# Interface mutations in a minibinder against a Ferrimicrobium HTH IS408-type protein

An arginine in the first turn of a helix, offering both its charge and its backbone to a partner, marked the binding site on this HTH IS408-type domain-containing protein from Ferrimicrobium.

Target sequence: MRKIEEVLRLSAQGKSVRVISRETGVSRPSVATYLEKAAEHEIGWPLPAGMDVQALEQLLFAAVETPKSTPVIPNWQEVATEIQAHNRP

Starting 92-residue minibinder: HLFDKNFILLSLVYDEEDEVYRMTASFKGRIYDFIFDYDPDNDVLYVLASRRENGRIVKLAAVDESMGKIGLENLSIDELIIIAKIMLRKIQ

The predicted pose of the binder on its target:
């Protein structure tokens, strides 16, 4: 059973990765991947009219689809550098 | 410095039921929600970021990273604020 629609719905309710994983049976890494793919393709909740689960899956995981946006990933080295500077007098 | 005049921390709480930190912040006049979800078994931090839009939730990011790789031993309030500020600058 594909759970991607349920993952998106629960995320829109403010549920965490931990809670979504528990409620859907999808692993935490997979939940994060589903949500990242949705963000890349600008898929929000509620889903666009007329989009069923099959169409959603094809959009998010089809090899030929190009993401509409660049994922927001922090520069983790910058994060570490800023934290170290903050923690040292 | 962590100072950014466009960033206003509105709330930061630990949700004991879900075992996550929940942050709400204003950045350049928009309201953003963050969930910091630490998995101690795998030493991985998941960060979810979204923006509030009238009647909709716009998901902006769902990222994960090893806490050991970025050198974090704990999640202090200041560390969470630093992560949020860096992510918000990239969303622009």

All structures and binding effects were computed, so they are plausible estimates rather than measurements. Each mutant was built on and compared with the best design so far, called the reference. Mutated residues belong to the binder, and their contact partners to the target.

## The sheet face

In Ile35→Gln + Ala62→Phe, the original strand residues rested against target Ser16 and Leu35, respectively. Weaker binding was computed. The mutant could not be placed reliably on the target, leaving the cause unresolved.

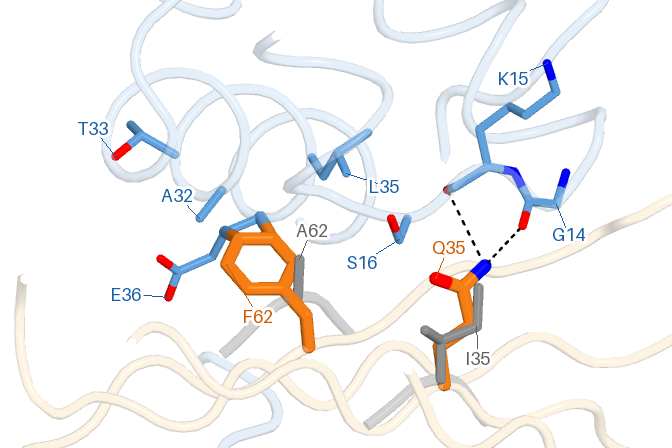
Ile35→Gln + Ala62→Phe near target Ser16, Ala32 and Leu35, with old side chains gray, new ones orange and target residues blue. Throughout, dashed lines are the polar contacts of just the one model drawn; the text goes by what most predictions agree on, which may be fewer bonds.

Arg56→Lys was examined at a strand position hydrogen-bonded to the backbone of target Pro46. Predicted binding was essentially unaffected. Lysine only grazed Glu42, suggesting that the hydrogen bond contributed little.

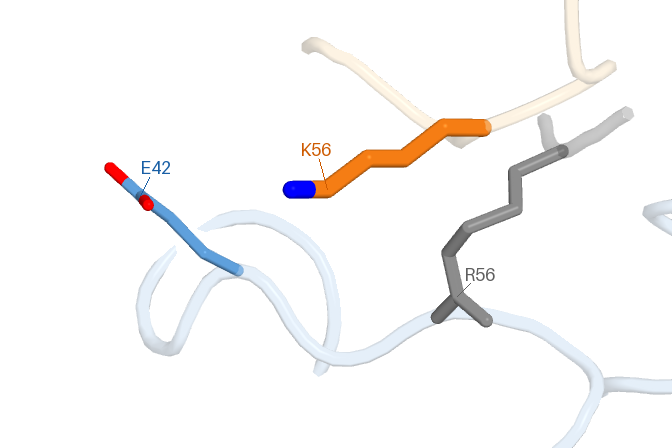
Arg56→Lys beside target Glu42, with the old binder laid onto the new pose.

Asp37→Glu lengthened a strand residue that touched target Ser16, hydrogen-bonded to the Val17 and Arg18 backbone, and formed a salt bridge with Arg18. The mutation was predicted to be beneficial, and this mutant became the reference. Glu37 kept the backbone bonds and traded the salt bridge for packing against Val17, while binder Asp41 paired with target Arg28. The extra methylene probably positioned the carboxylate better at the start of the helix, where backbone amides lack helical partners.

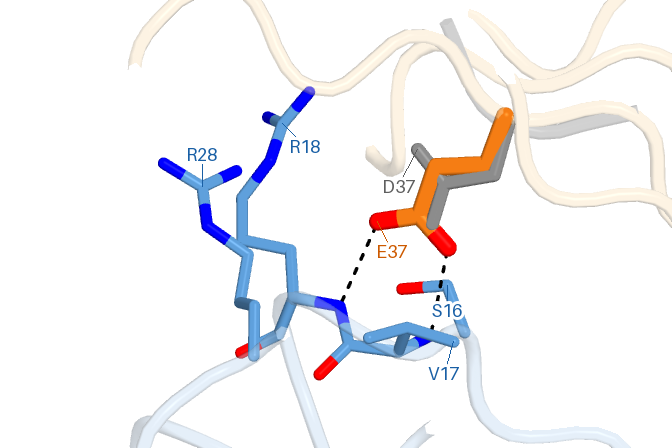
Asp37→Glu with target Ser16, Val17, Arg18 and Arg28.

Ala62→Phe enlarged a side chain that now only brushed target Trp76. The mutation compromised modelled affinity. The ring met Ile73, while binder Lys59 lost that contact and binder Met87 left target Pro74, so the added bulk may have displaced useful packing.

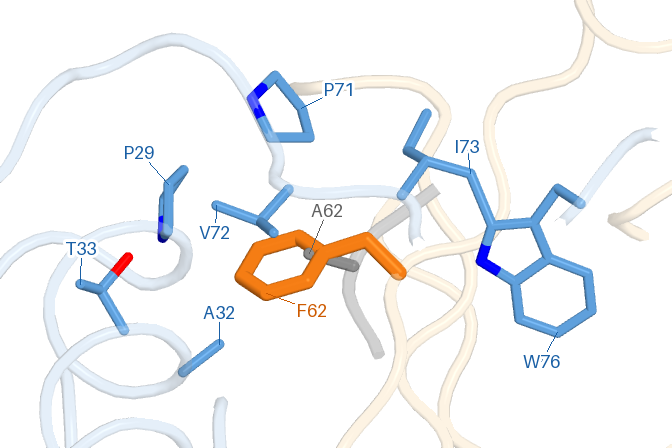
Ala62→Phe with target Ala32, Ile73 and Trp76.

Ile57→Lys + Ile86→Thr changed a strand residue lying loosely near target Leu35, Ala39 and Ile43, and a helix residue seated against Pro74, Val79 and Glu82. Impaired binding followed in the prediction. The pose shifted and Lys57 formed a backbone hydrogen bond with Trp45, but Thr86 retained only Val79. Lost nonpolar packing was a plausible cause, although neither mutation was tested alone.

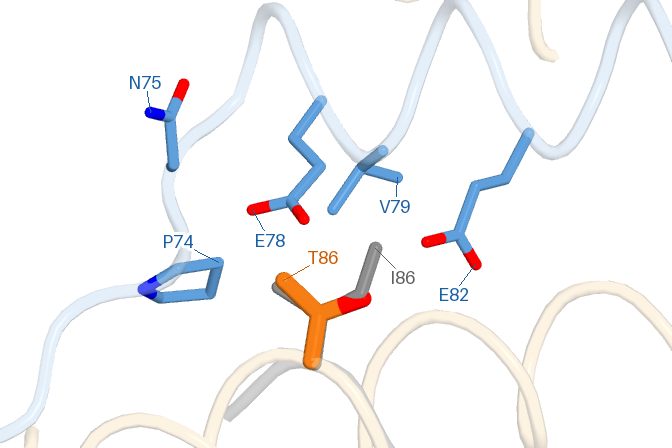
Ile86→Thr with target Pro74, Val79 and Glu82.

Glu37→Ile replaced the carboxylate bonded to the backbone of target Val17 and Arg18. Much weaker binding was computed, and no reliable pose emerged. An isoleucine side chain cannot accept hydrogen bonds, so the backbone interaction shared by aspartate and glutamate appeared to anchor the complex.

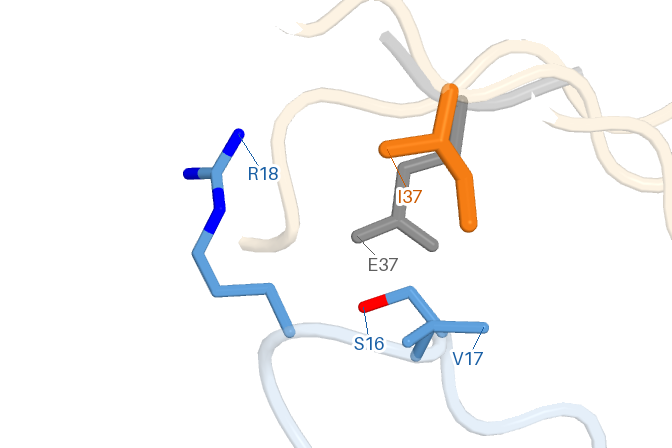
Glu37→Ile with target Ser16, Val17 and Arg18, the mutant laid onto the earlier design's pose.

## The loops and neighbouring surfaces

Asn54→Ile was examined in a loop that lightly touched target Trp45. Modelled binding was about the same. Isoleucine found no steady partner, consistent with a peripheral position.

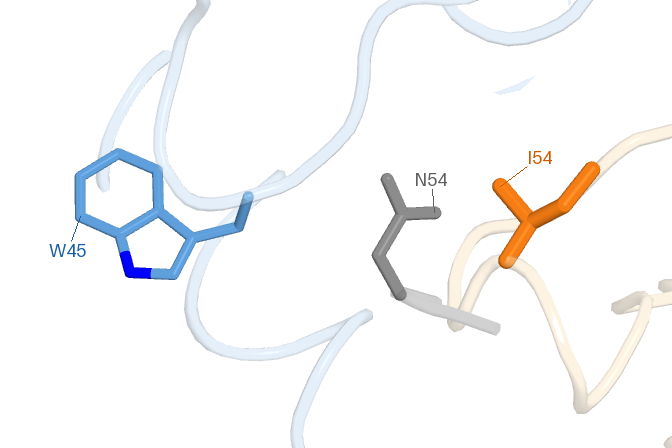
Asn54→Ile near target Trp45.

Ala62→Phe + Val63→Phe altered adjacent strand residues, the first skimming target Trp76 and the second resting against it. The pair was predicted to be detrimental. Phe62 reached Ala32 and Glu36, Phe63 stayed on Trp76, and binder Met87 lost target Pro74. These contacts did not clearly explain the decline.

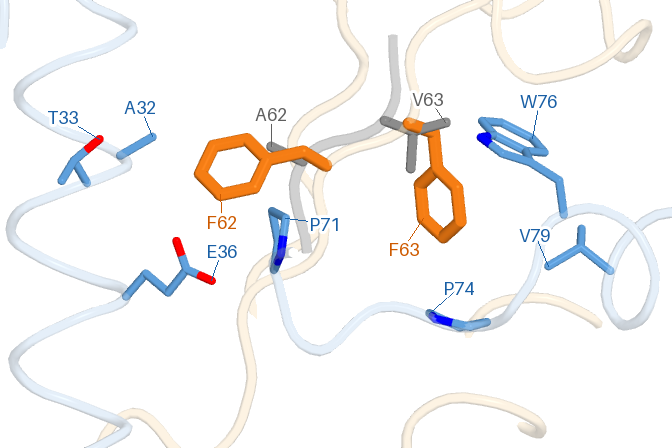
Ala62→Phe + Val63→Phe with target Ala32, Glu36, Pro74 and Trp76.

Arg22→Ile + Met87→Arg replaced a strand residue hydrogen-bonded to the backbone of target Gly14 and a helix residue touching Pro74. The mutations reduced computed affinity. Neither new side chain held a steady contact and the pose moved, so either loss could have contributed.

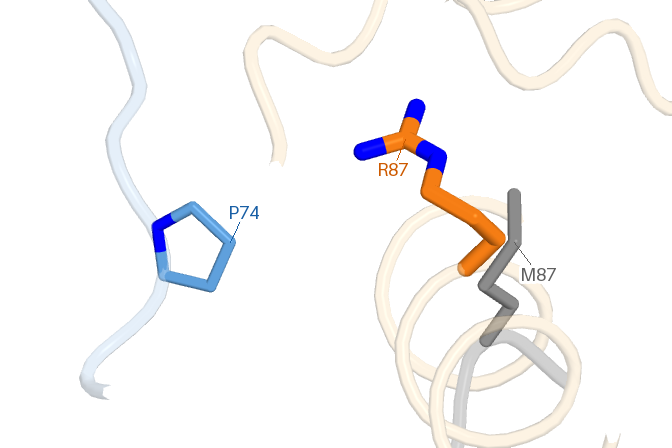
Met87→Arg near target Pro74.

Asn42→Ile + Ile57→Ala changed a loop residue lying against target Pro29 and the strand residue loosely facing Leu35, Ala39 and Ile43. The predicted consequence was impaired binding. Ile42 had no stable partner, Ala57 only skimmed Gly44 and Trp45, and binder Asp39 and Asp41 lost interactions with target Arg28. A looser hold around Arg28 and Pro29 may have been partly responsible.

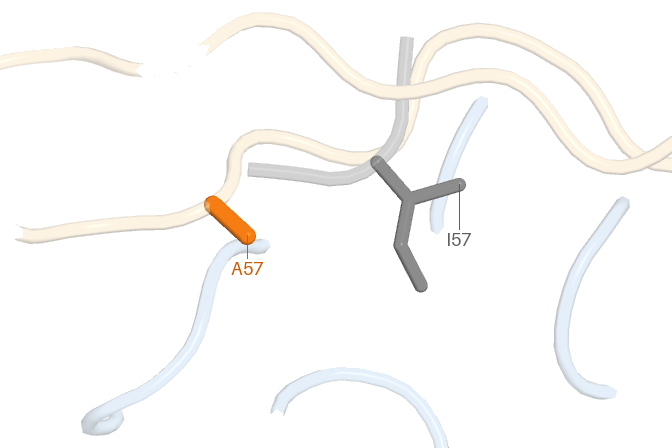
Ile57→Ala, with the old binder laid onto the new pose and no target residue close enough to draw.

Glu17→Arg reversed the charge of a binder loop residue at the fringe of target Arg18. Computed binding was essentially unaltered. The new arginine made no lasting contact, suggesting that charge mattered little here.

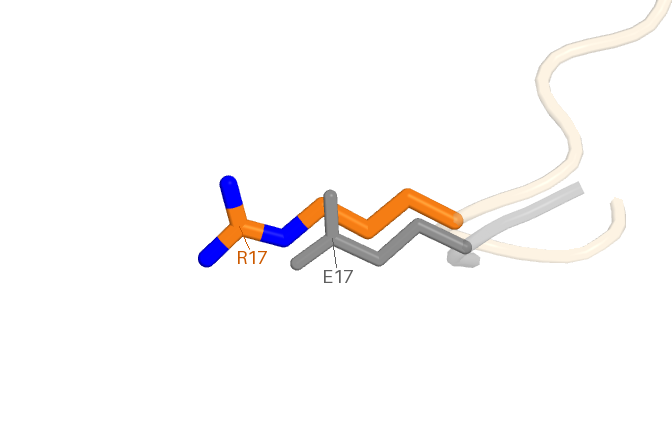
Glu17→Arg, with no target residue close enough to draw.

His1→Gln + Glu17→Lys was examined at loop positions in marginal contact with target Glu82 and Arg18, respectively. Predicted binding was largely unaffected. Gln1 had no steady partner and Lys17 merely brushed Arg18, again implying tolerance at the rim.

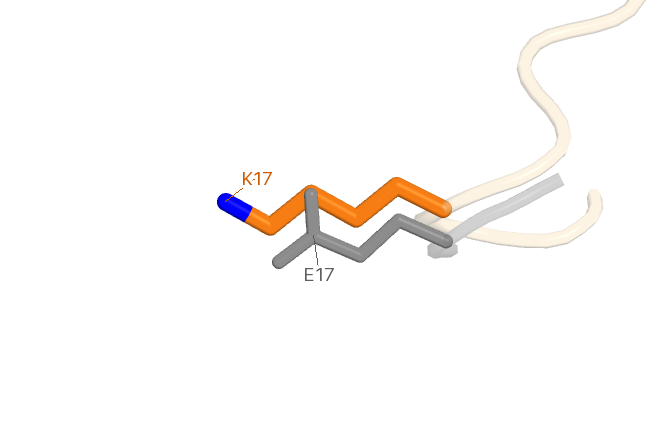
Glu17→Lys, with no target residue near enough to show.

## The fifth strand and its surroundings

Lys59→Leu + Leu60→Tyr replaced a lysine touching target Ile73 and a leucine set against Ala32 and Leu35. Relative to the reference, the pair was expected to be detrimental. Leu59 met Val72 and Tyr60 added Glu36 to the leucine's partners, while binder Tyr46 lost target Arg28. The larger ring may have disturbed nearby packing, but its effect was not isolated.

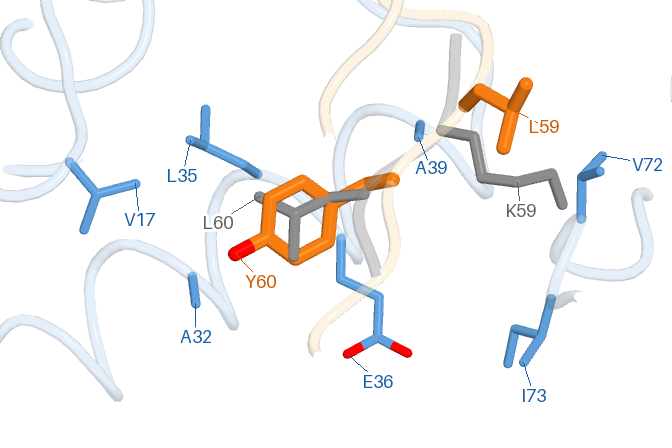
Lys59→Leu + Leu60→Tyr with target Ala32, Leu35, Glu36, Val72 and Ile73.

Met67→Leu shortened a loop side chain that leaned on target Trp76. Roughly unchanged binding was computed. Leucine lost that contact and the hold on target Arg28 loosened, but binder Leu48 gained target Val17 and Leu35, perhaps in compensation.

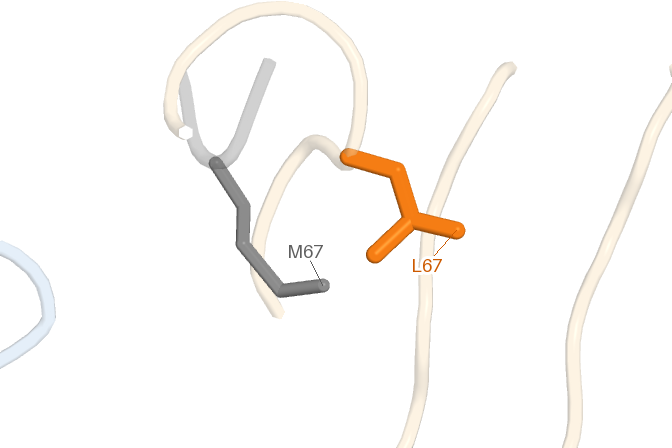
Met67→Leu, with the old binder laid onto the new pose and no target residue close enough to draw.

Ala62→Phe + Asp64→Arg changed the alanine near target Trp76 and an aspartate with no steady partner. Enhanced binding followed in the prediction, and both mutations joined Glu37 in the reference. In a shifted pose, Phe62 lay against Val17, Ala32, Leu35 and Glu36. Arg64 formed a salt bridge with Glu36 and hydrogen bonds to Thr33 and the Pro29 backbone. Since every earlier Phe62 mutant had fared worse, Arg64 probably either settled the ring into a better position or outweighed its cost.

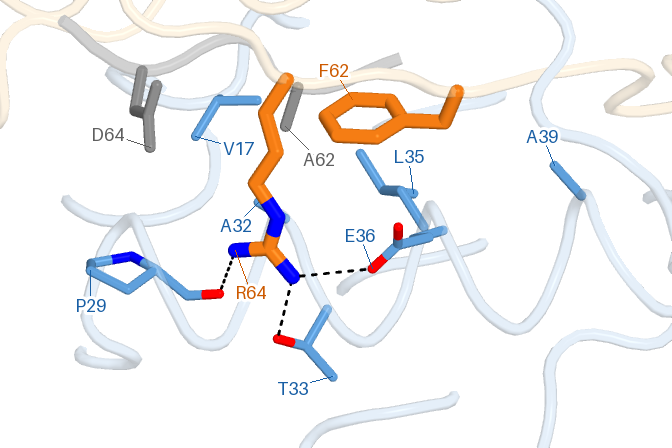
Ala62→Phe + Asp64→Arg with target Val17, Pro29, Ala32, Thr33, Leu35 and Glu36, the old binder laid onto the new pose.

Lys59→Pro + Val63→Phe was examined with the lysine now hydrogen-bonded to target Ser11 and touching Ala39, and the valine against Ile73. Predicted binding was enhanced, and both mutations were carried forward. Pro59 nestled against Ala38, Ala39 and Ile43, while Phe63 contacted Pro74 and Trp76. Both rings plausibly suited these nonpolar patches, though their contributions could not be separated. Phe63 had also appeared in a poorer mutant, so any benefit may have depended on the new pose.

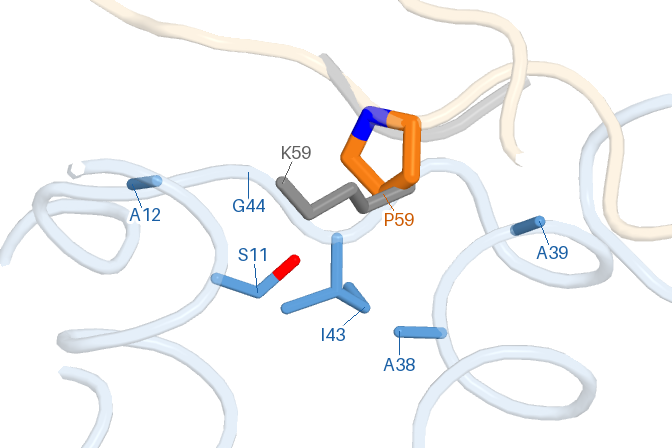
Lys59→Pro with target Ser11, Ala38, Ala39 and Ile43.

Glu37→Asp + Phe63→Gln shortened the acid bonded to target Val17 and Arg18 and removed the ring touching Pro74 and Trp76. The pair was predicted to be detrimental and was not retained. Asp37 kept the backbone bond to Val17 but not to Arg18. Gln63 touched Ile73 and bonded to the Pro74 backbone, but lost Trp76. The result agreed with the earlier preference for glutamate, although lost aromatic packing may also have mattered.

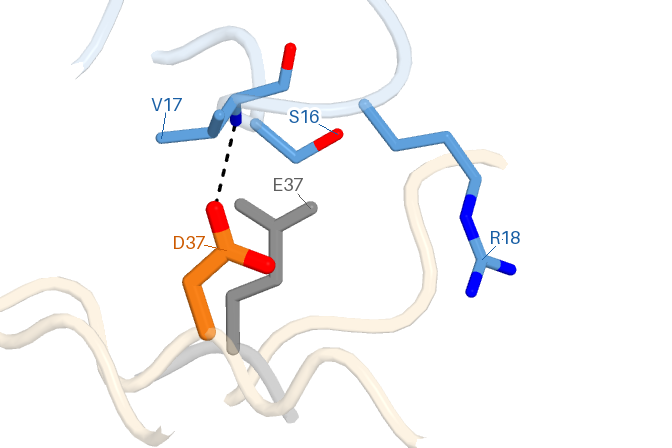
Glu37→Asp with target Ser16, Val17 and Arg18.

## The whole interface

The best design carried Asp37→Glu + Lys59→Pro + Ala62→Phe + Val63→Phe + Asp64→Arg. Its predicted binding was far better than that of the start, and its interface was modelled with confidence.

Final sequence: HLFDKNFILLSLVYDEEDEVYRMTASFKGRIYDFIFEYDPDNDVLYVLASRRENGRIVPLAFFRESMGKIGLENLSIDELIIIAKIMLRKIQ

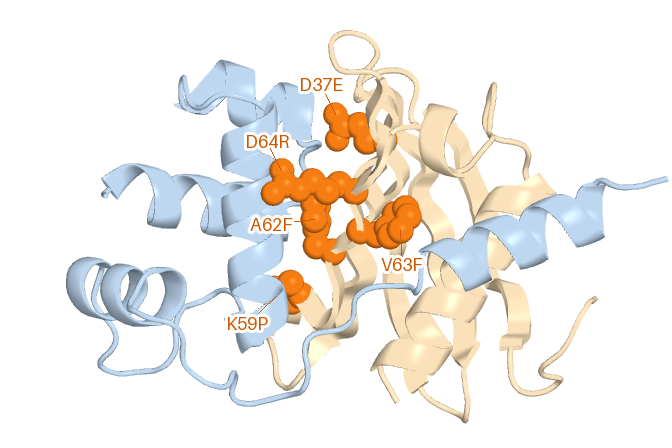
The final complex, with the target pale blue, the binder pale orange and side chains that differ from the start as orange spheres.

The predictions most clearly favored glutamate at binder position 37, accepting hydrogen bonds from the backbone of target Val17 and Arg18. Along the fifth strand they favored two pairs. One was an aromatic ring at 62 against target Ala32 and Leu35, together with arginine at 64 reaching Glu36. The other, added on that background, was proline at 59 against target Ala38, Ala39 and Ile43, together with an aromatic ring at 63 against Pro74 and Trp76.

Less direct evidence supported keeping a sizeable nonpolar side chain at binder position 86, facing target Pro74 and Val79, and acids at 39 and 41, facing target Arg28. Binder positions 1, 17, 54, 56 and 67 tolerated the substitutions tried. The predictions disfavored a nonpolar residue at 37, Phe62 without Arg64, and the paired mutations that stripped contacts from the binder's helix or its Asn42 loop.